The target was a WXG100 family type VII secretion target from Eubacteriales, one of a group of small helical proteins exported by bacteria.

Its binding site ran along its helices, forming a long strip of hydrophobic and aromatic side chains bordered by charged ones. The starting design was an 82-residue minibinder that laid its second helix along this strip, with further contacts from its other helices, loops and strands. All structures and outcomes described here were computed from models of the two proteins together, not measured.

Target sequence: MSEIKVIKNGLTDYKACVKKVEDKFSELEQVESSLRKRLQNKEWQGKSRDKCEIMLTLTAAYKRKIKEILDEMDRKEQELQKNVSDFTWKSAAVKSL

Starting binder: DDEDEAALAEFLRTDPEGRRFATALADLVEAVRRLLARNPGYSSELHLLMFIRETDDGSLLLTIRDDEEDGRTVLSFTFERN

Computed backbone of the complex, before any changes:
Amino acid sequence: MSEIKVIKNGLTDYKACVKKVEDKFSELEQVESSLRKRLQNKEWQGKSRDKCEIMLTLTAAYKRKIKEILDEMDRKEQELQKNVSDFTWKSAAVKSL
Amino acid sequence: DDEDEAALAEFLRTDPEGRRFATALADLVEAVRRLLARNPGYSSELHLLMFIRETDDGSLLLTIRDDEEDGRTVLSFTFERN
């Protein structure tokens, strides 16, 4: 398998992992929305409600860090694809000499 | 407080929406762990850390740490994987 094919296979596996994270991120957001509506309901009172708000705040901070990582990985993936394309062009030019 | 944390843990273990949240969060943490295993240079950027591990009896333990407080555990609970 050529180096270019190995790099492309690695990008495919990477995209599958990213897709899995995005799917689970979306699933969690749906549940978080439901819980936040319950927190506005007076059904929950006292210290367990306060701990749930802390939990949701910590979860939001975690999700923000994940978004930052995914954005950085996306930028580096785009740079890698550009570099592979540039390398292929330079290699073809050299061979034509 | 211990009593407040225990009450939240009980909610997450027994309440249907609490269980959905715990399961969804555990699933996300596992997906992120798999992604970072393939890209280890990024794992050091997660300072509010959520960890999941399987216990000896097959249950899942989810731990939330605040790494800015020397990795102090903020919340911890165990649930069964369905």

Each mutant was made from, and compared with, the best design so far, called the template. All mutations were in the binder.

## Mutant 1: L62I

L62I swapped a leucine in the binder's second strand for its branched isomer. The leucine had no steady contact with the target. The predicted stability of the complex was essentially unchanged. Isoleucine also stayed out of the interface, and the position apparently accepted either shape. The starting design remained the template.

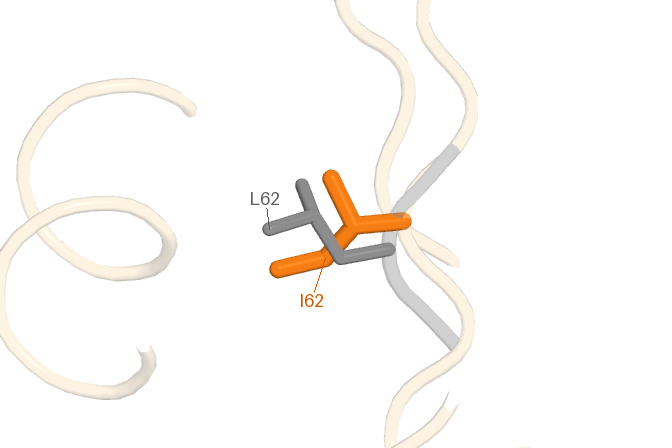
L62I, with the old side chain gray and the new one orange; target residues, blue in close-ups, are too distant to appear here. Each close-up shows one of several predicted models, with close polar atoms joined by dashes; a bond that most other predictions lack is treated as absent in the text.

## Mutant 2: A24R and R53E

A24R replaced an alanine in the second helix that rested against the target's Leu28, while R53E reversed a charge in the first strand, off the interface. Together they were predicted to stabilize the complex.

The binder's new Arg24 kept the leucine contact and formed a salt bridge with the target's Glu27. Arginine suits such a border, since its hydrocarbon stem can cover a hydrophobic neighbor while its tip reaches an acid. The binder's Glu53 made no target contact, so the bridge was the likelier explanation, though neither mutation was tested alone. Elsewhere, the binder's Asp66 met the target's Leu58, and the binder's Arg34 came near the like-charged target Lys20. This double mutant became the template.

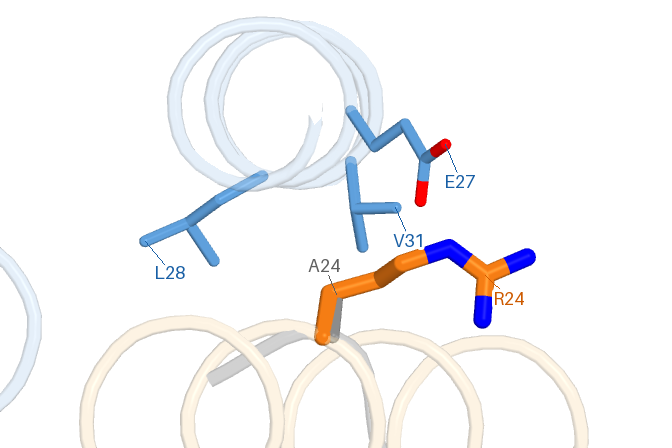
A24R beside the target's Glu27, Leu28 and Val31.

## Mutant 3: Y42F

Y42F removed the hydroxyl from a loop tyrosine lying against the target's Glu72 and Met73. The complex was predicted to be about as stable as before. Phenylalanine kept those contacts and also reached the target's Lys76, suggesting that the ring did the packing and the hydroxyl added little. The template kept its tyrosine.

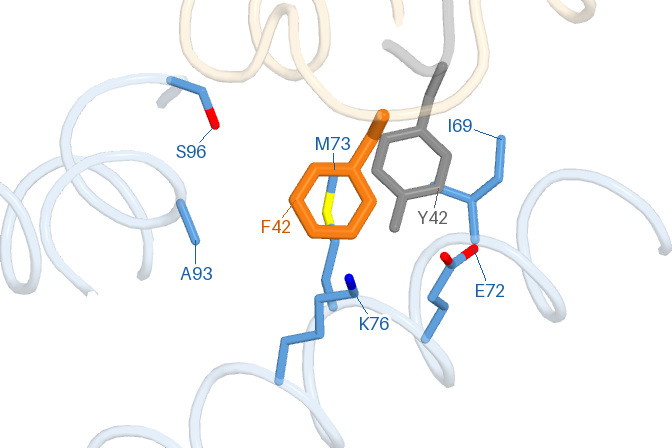
Y42F with target residues including Ile69, Glu72, Met73 and Lys76.

## Mutant 4: R24G and D66K

R24G removed the side chain touching the target's Glu27 and Leu28, and D66K reversed the charge of a loop residue touching the target's Leu58. The pair was predicted to destabilize the complex.

Glycine lost the salt bridge and only grazed the target's Leu28, while the lysine found no steady partner. Glycine also tends to loosen helices. Either mutation could have contributed, and neither was kept.

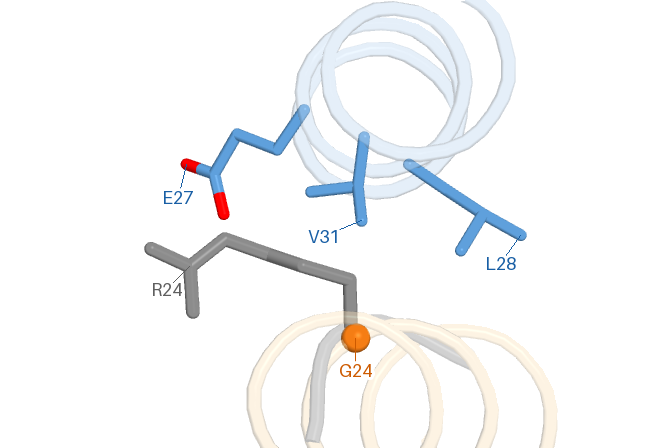
R24G with the target's Glu27, Leu28 and Val31.

## Mutant 5: R20A

R20A shortened an arginine in the second helix that leaned on the target's Val31. This made little difference to predicted stability. Alanine still reached the same valine, so the arginine's length and charge seemed dispensable here. The template stayed as it was.

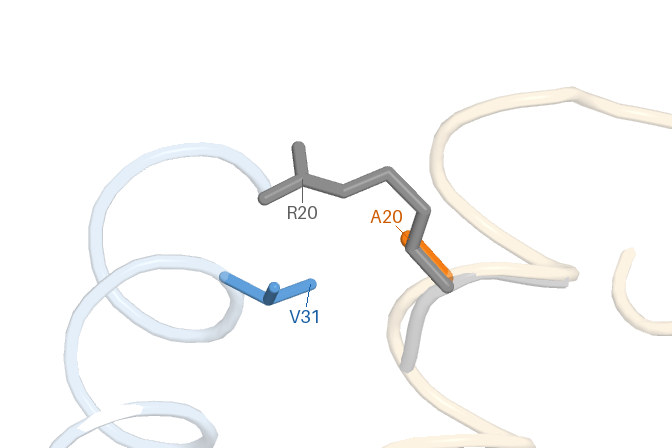
R20A next to the target's Val31.

## Mutant 6: L25F

L25F put an aromatic ring in place of a second-helix leucine that touched the target's Leu28. The prediction was a less stable complex.

Phenylalanine kept that contact and extended to the target's Thr59 and Tyr62, but other contacts shifted, and the binder's Phe21 lost the target's Val31. The larger ring may have disturbed the surrounding fit, a reminder that touching more residues need not mean packing better. Leucine was retained.

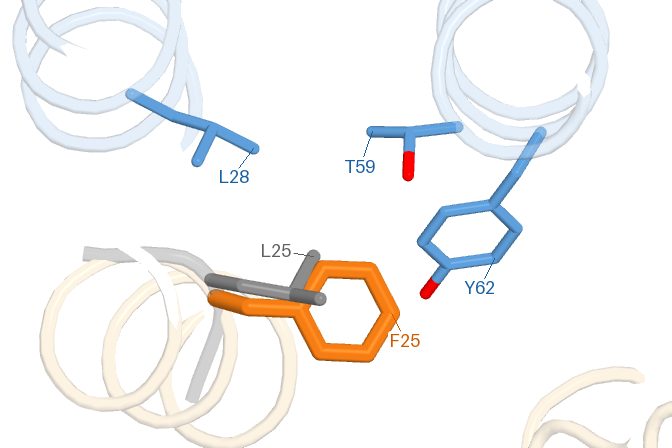
L25F among the target's Leu28, Thr59 and Tyr62.

## Mutant 7: N39D

N39D gave a negative charge to a loop residue resting on the target's Met73. The mutation was predicted to be roughly neutral. Aspartate only brushed the methionine, which suggested that this contact contributed little. The mutation was not carried forward.

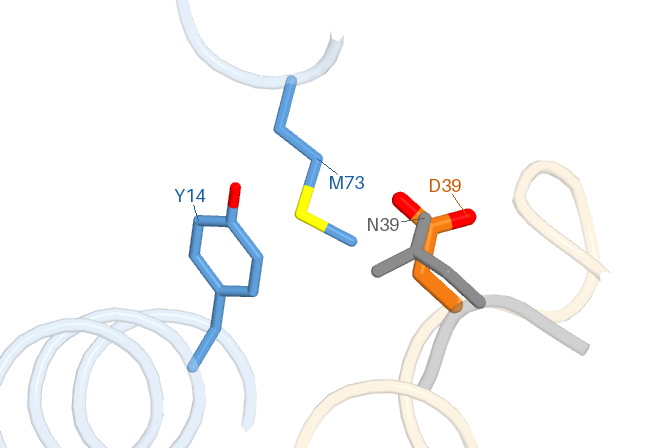
N39D near the target's Tyr14 and Met73.

## Mutant 8: F21E

F21E placed glutamate in the second helix, where phenylalanine had nestled among the target's Leu28, Val31, Glu32, Leu35, Met55, Leu56 and Thr59. It was predicted to destabilize the complex severely.

The mutant could not be placed reliably on the target, so its contacts were unknown. Most likely, removing the ring emptied a largely hydrophobic pocket, and burying a charge there would have carried a steep cost in lost hydration. The template was unchanged.

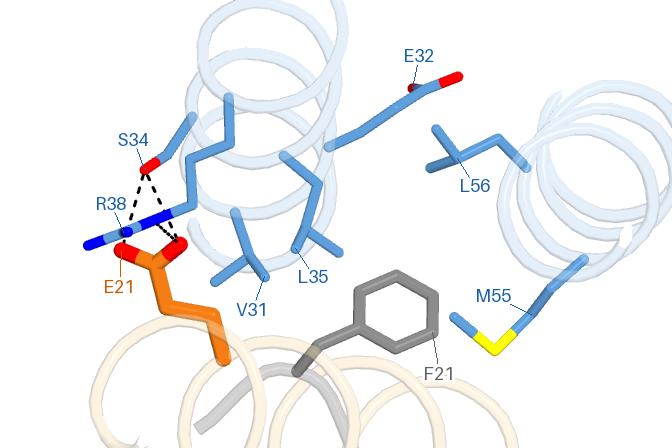
F21E with target residues including Val31, Leu35, Met55 and Leu56.

## Mutant 9: L60P

L60P introduced proline into the second strand, at a leucine with no lasting target contact. This mutation was predicted to stabilize the complex.

Proline did not touch the target either. The binder's Arg34 no longer sat close to the target's Lys20, but that also happened with Y42F without benefit, so the contacts did not explain the gain. Proline restricts the backbone and may have subtly adjusted the binder's fold. L60P joined A24R and R53E in the template.

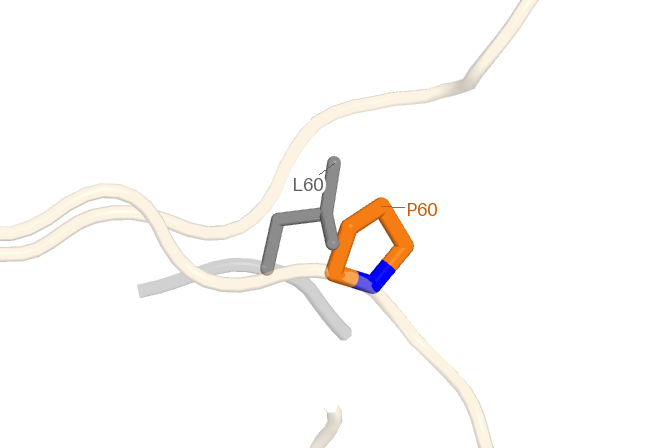
L60P, with no target residue near enough to be drawn.

## Mutant 10: L25Y

L25Y substituted tyrosine for the binder's Leu25, which lay against the target's Leu28. A large destabilization of the complex was predicted.

Like phenylalanine, tyrosine reached the target's Leu28, Thr59 and Tyr62. Meanwhile, the binder's own Leu28 lost the target's Tyr62, and the binder's Leu49 lost the target's Lys65. The ring probably crowded its neighbors, and a hydroxyl in mostly nonpolar surroundings may have added to the cost. The mutant was set aside.

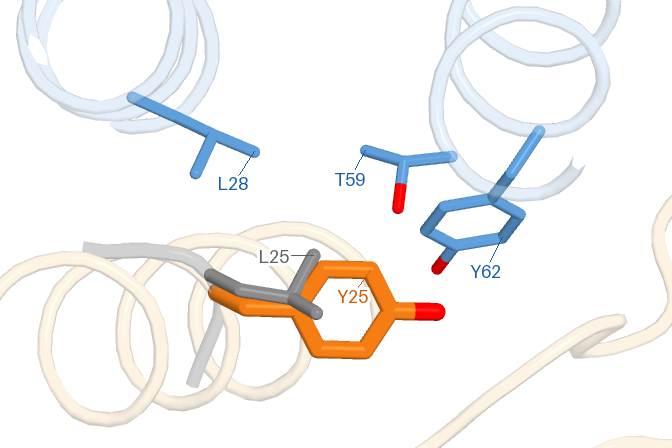
L25Y facing the target's Leu28, Thr59 and Tyr62.

## Mutant 11: L25Y and L49Q

Here L25Y, at the leucine touching the target's Leu28, came with L49Q, at a third-helix leucine touching the target's Lys65. The combination was predicted to destabilize the complex strongly.

Tyrosine now touched only the target's Leu28, and glutamine had no steady partner. The binder's Leu28, Val29 and Leu46 all lost contact with the target's Tyr62, again pointing to disrupted packing around that ring. Since L25Y was already costly alone, the share due to L49Q was unclear. Neither was kept.

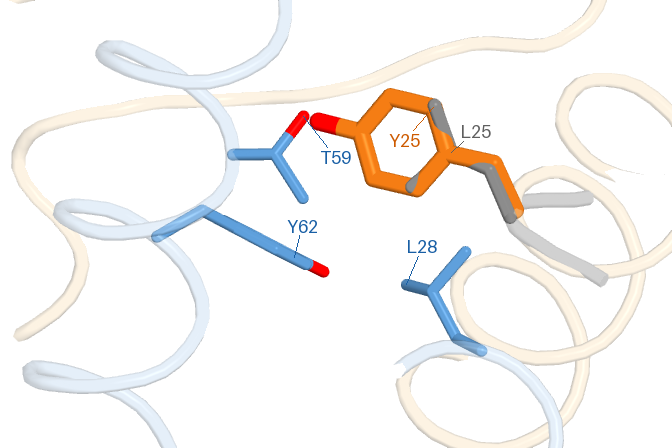
L25Y in the double mutant, with the target's Leu28, Thr59 and Tyr62.

## Mutant 12: V29N and L35V

Both mutations fell in the second helix. V29N replaced a valine against the target's Tyr62, and L35V shortened a leucine among the target's Tyr14, Cys17, Val21 and Met73. The modelled complex was far less stable.

Asparagine hydrogen-bonded to the target's Tyr62, but the binder's Leu28 lost its contact with that ring. The binder's Val35 traded the target's Val21 for Val18. Added polarity at one site and shorter reach at the other were both plausible causes, and the template stood.

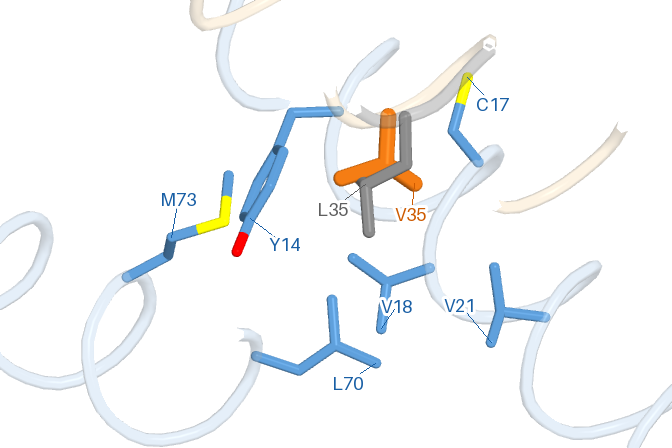
L35V amid the target's Tyr14, Cys17, Val18, Val21, Leu70 and Met73.

## Mutant 13: L35V and E54A

L35V again changed the leucine touching the target's Tyr14, Cys17, Val21 and Met73, this time alongside E54A, a first-strand mutation outside the interface. These were predicted to destabilize the complex greatly.

Valine once more exchanged the target's Val21 for Val18, and the binder's Ala31 slipped off the target's Lys20. The binder's Ala54 made no target contact. Valine is shorter than leucine and less suited to helices, which made it the likelier cause, although it was never tested alone. Both mutations were dropped.

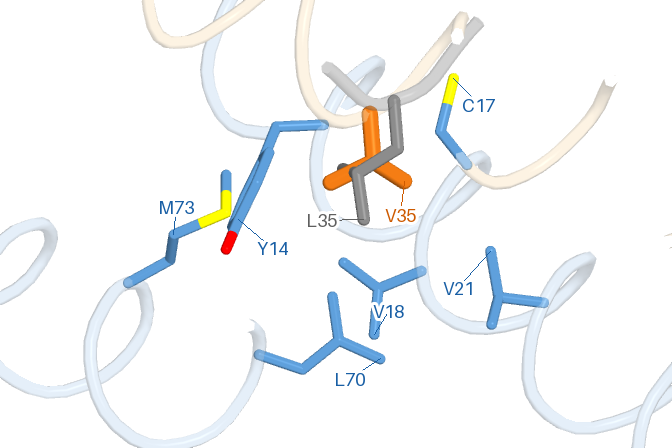
L35V in the mutant also carrying E54A, with target residues including Tyr14, Val18, Val21 and Met73.

## Mutant 14: D57L

D57L turned a loop aspartate with no steady target contact into leucine. Predicted stability fell sharply.

Leucine only skimmed the target's Ile54, while contacts changed far away, including loss of the salt bridge between the binder's Asp27 and the target's Lys24. Local contacts offered no clear explanation. Aspartate often supports tight turns, so the loop's shape may have suffered. The template kept it.

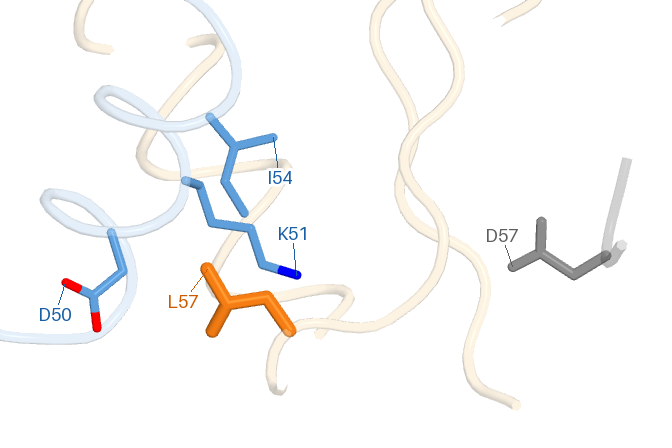
D57L near the target's Asp50, Lys51 and Ile54, with the old binder overlaid on the new pose.

## Mutant 15: L48R

L48R put a charge in the third helix, at a leucine that did not engage the target. It was predicted to be strongly destabilizing.

Arginine made no target contact either, yet the binder's Leu28 and Met50 lost the target's Tyr62 and Thr59, respectively. The effect was presumably indirect: the leucine may have helped pack the binder's own core, where a charge would fit poorly. The mutation was discarded.

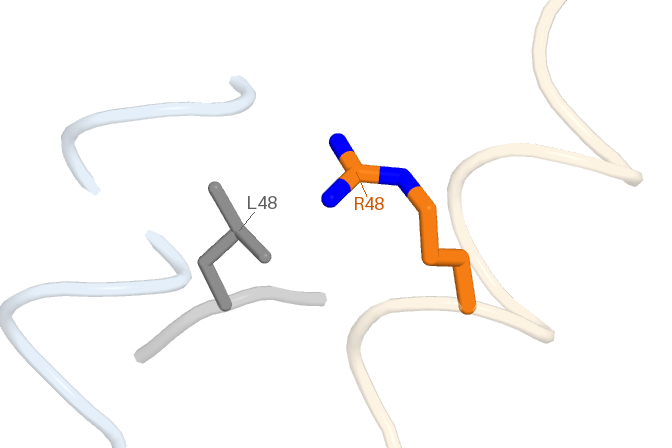
L48R, with the old binder overlaid on the new pose and no target residue close enough to show.

## Mutant 16: R19A and D27G

In the second helix, R19A trimmed an arginine with no steady target partner. D27G removed an aspartate that formed a salt bridge with the target's Lys24 but also sat near the target's like-charged Glu27. Together they were predicted to destabilize the complex by a wide margin.

Alanine stayed off the interface, and glycine scarcely reached the lysine. The binder's Arg24 also lost its bridge to the target's Glu27, hydrogen-bonding to that residue's backbone instead. Lost charge pairing and a more flexible helix probably outweighed any relief from repulsion, though R19A could have contributed. Neither mutation was adopted.

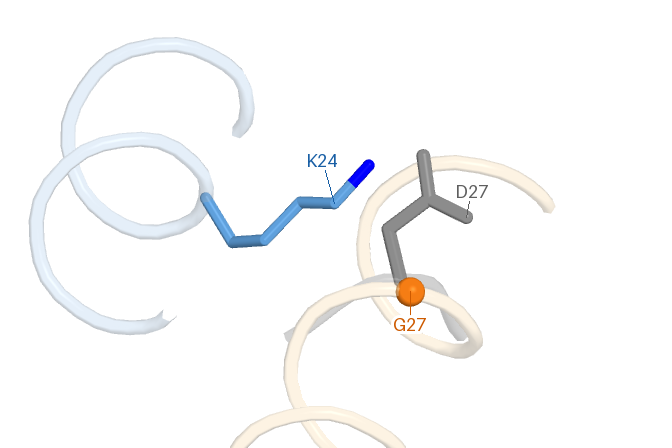
D27G opposite the target's Lys24.

## Mutant 17: V29N

V29N alone replaced the second-helix valine resting on the target's Tyr62. The result was a large predicted destabilization.

Asparagine hydrogen-bonded to the tyrosine but no longer packed against it. The binder's Leu28 lost that ring too, and the binder's Leu25 shifted onto it from the target's Leu28. A hydrogen bond apparently could not replace the hydrophobic fit. This mutation could by itself have accounted for the outcome of mutant 12, and it was not kept.

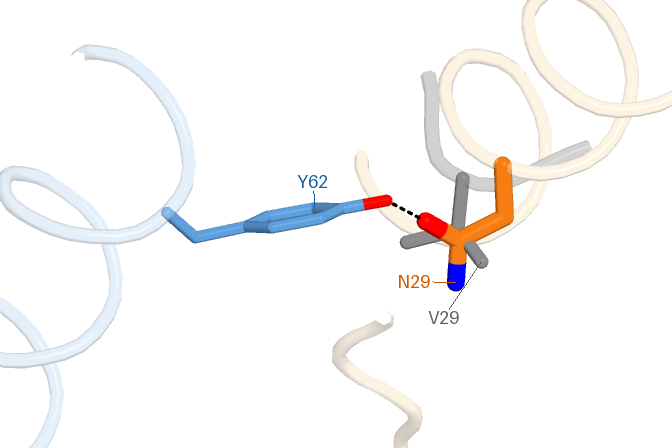
V29N beside the target's Tyr62.

## The resulting design

The best design overall was mutant 9, carrying A24R, R53E and L60P. Its interface was modelled with confidence, and its complex was predicted to be far more stable than the starting one.

Final binder: DDEDEAALAEFLRTDPEGRRFATRLADLVEAVRRLLARNPGYSSELHLLMFIEETDDGSPLLTIRDDEEDGRTVLSFTFERN

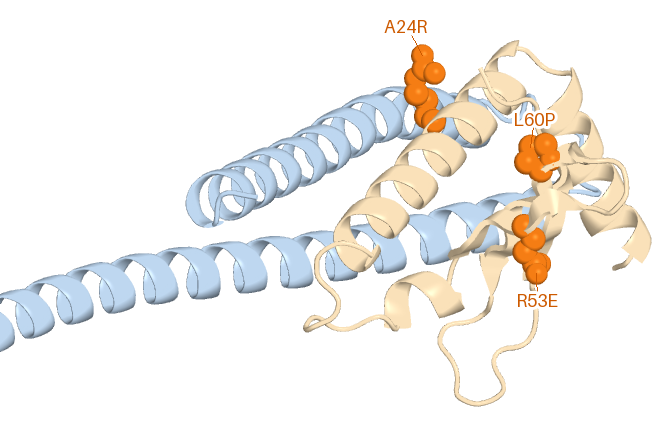
The whole final complex, with the target pale blue, the binder pale orange, and the side chains changed by A24R, R53E and L60P as orange spheres.

## What this target wanted

The predictions favored a helix with a closely fitted hydrophobic face. On the binder, that meant Phe21 in the pocket around the target's Val31, Leu35 and Met55, leucine rather than an aromatic ring at position 25, and nonpolar Val29 against the target's Tyr62. Leucine also seemed preferable to valine at binder position 35, on the evidence of double mutants only.

Along the border, the predictions favored complementary charges, with the binder's Arg24 facing the target's Glu27 and the binder's Asp27 facing the target's Lys24, though neither was tested in isolation. Binder positions 20, 39, 42 and 62 tolerated the substitutions tried, and proline was favored at position 60 for reasons the contacts left open.

The changes to avoid, by these predictions, were charged or polar groups in the hydrophobic face, extra bulk beside the target's Tyr62, and probably glycine in the binding helix. Keeping the binder's Leu48 and Asp57 was also favored, although neither touched the target, perhaps because they held the binding face in shape.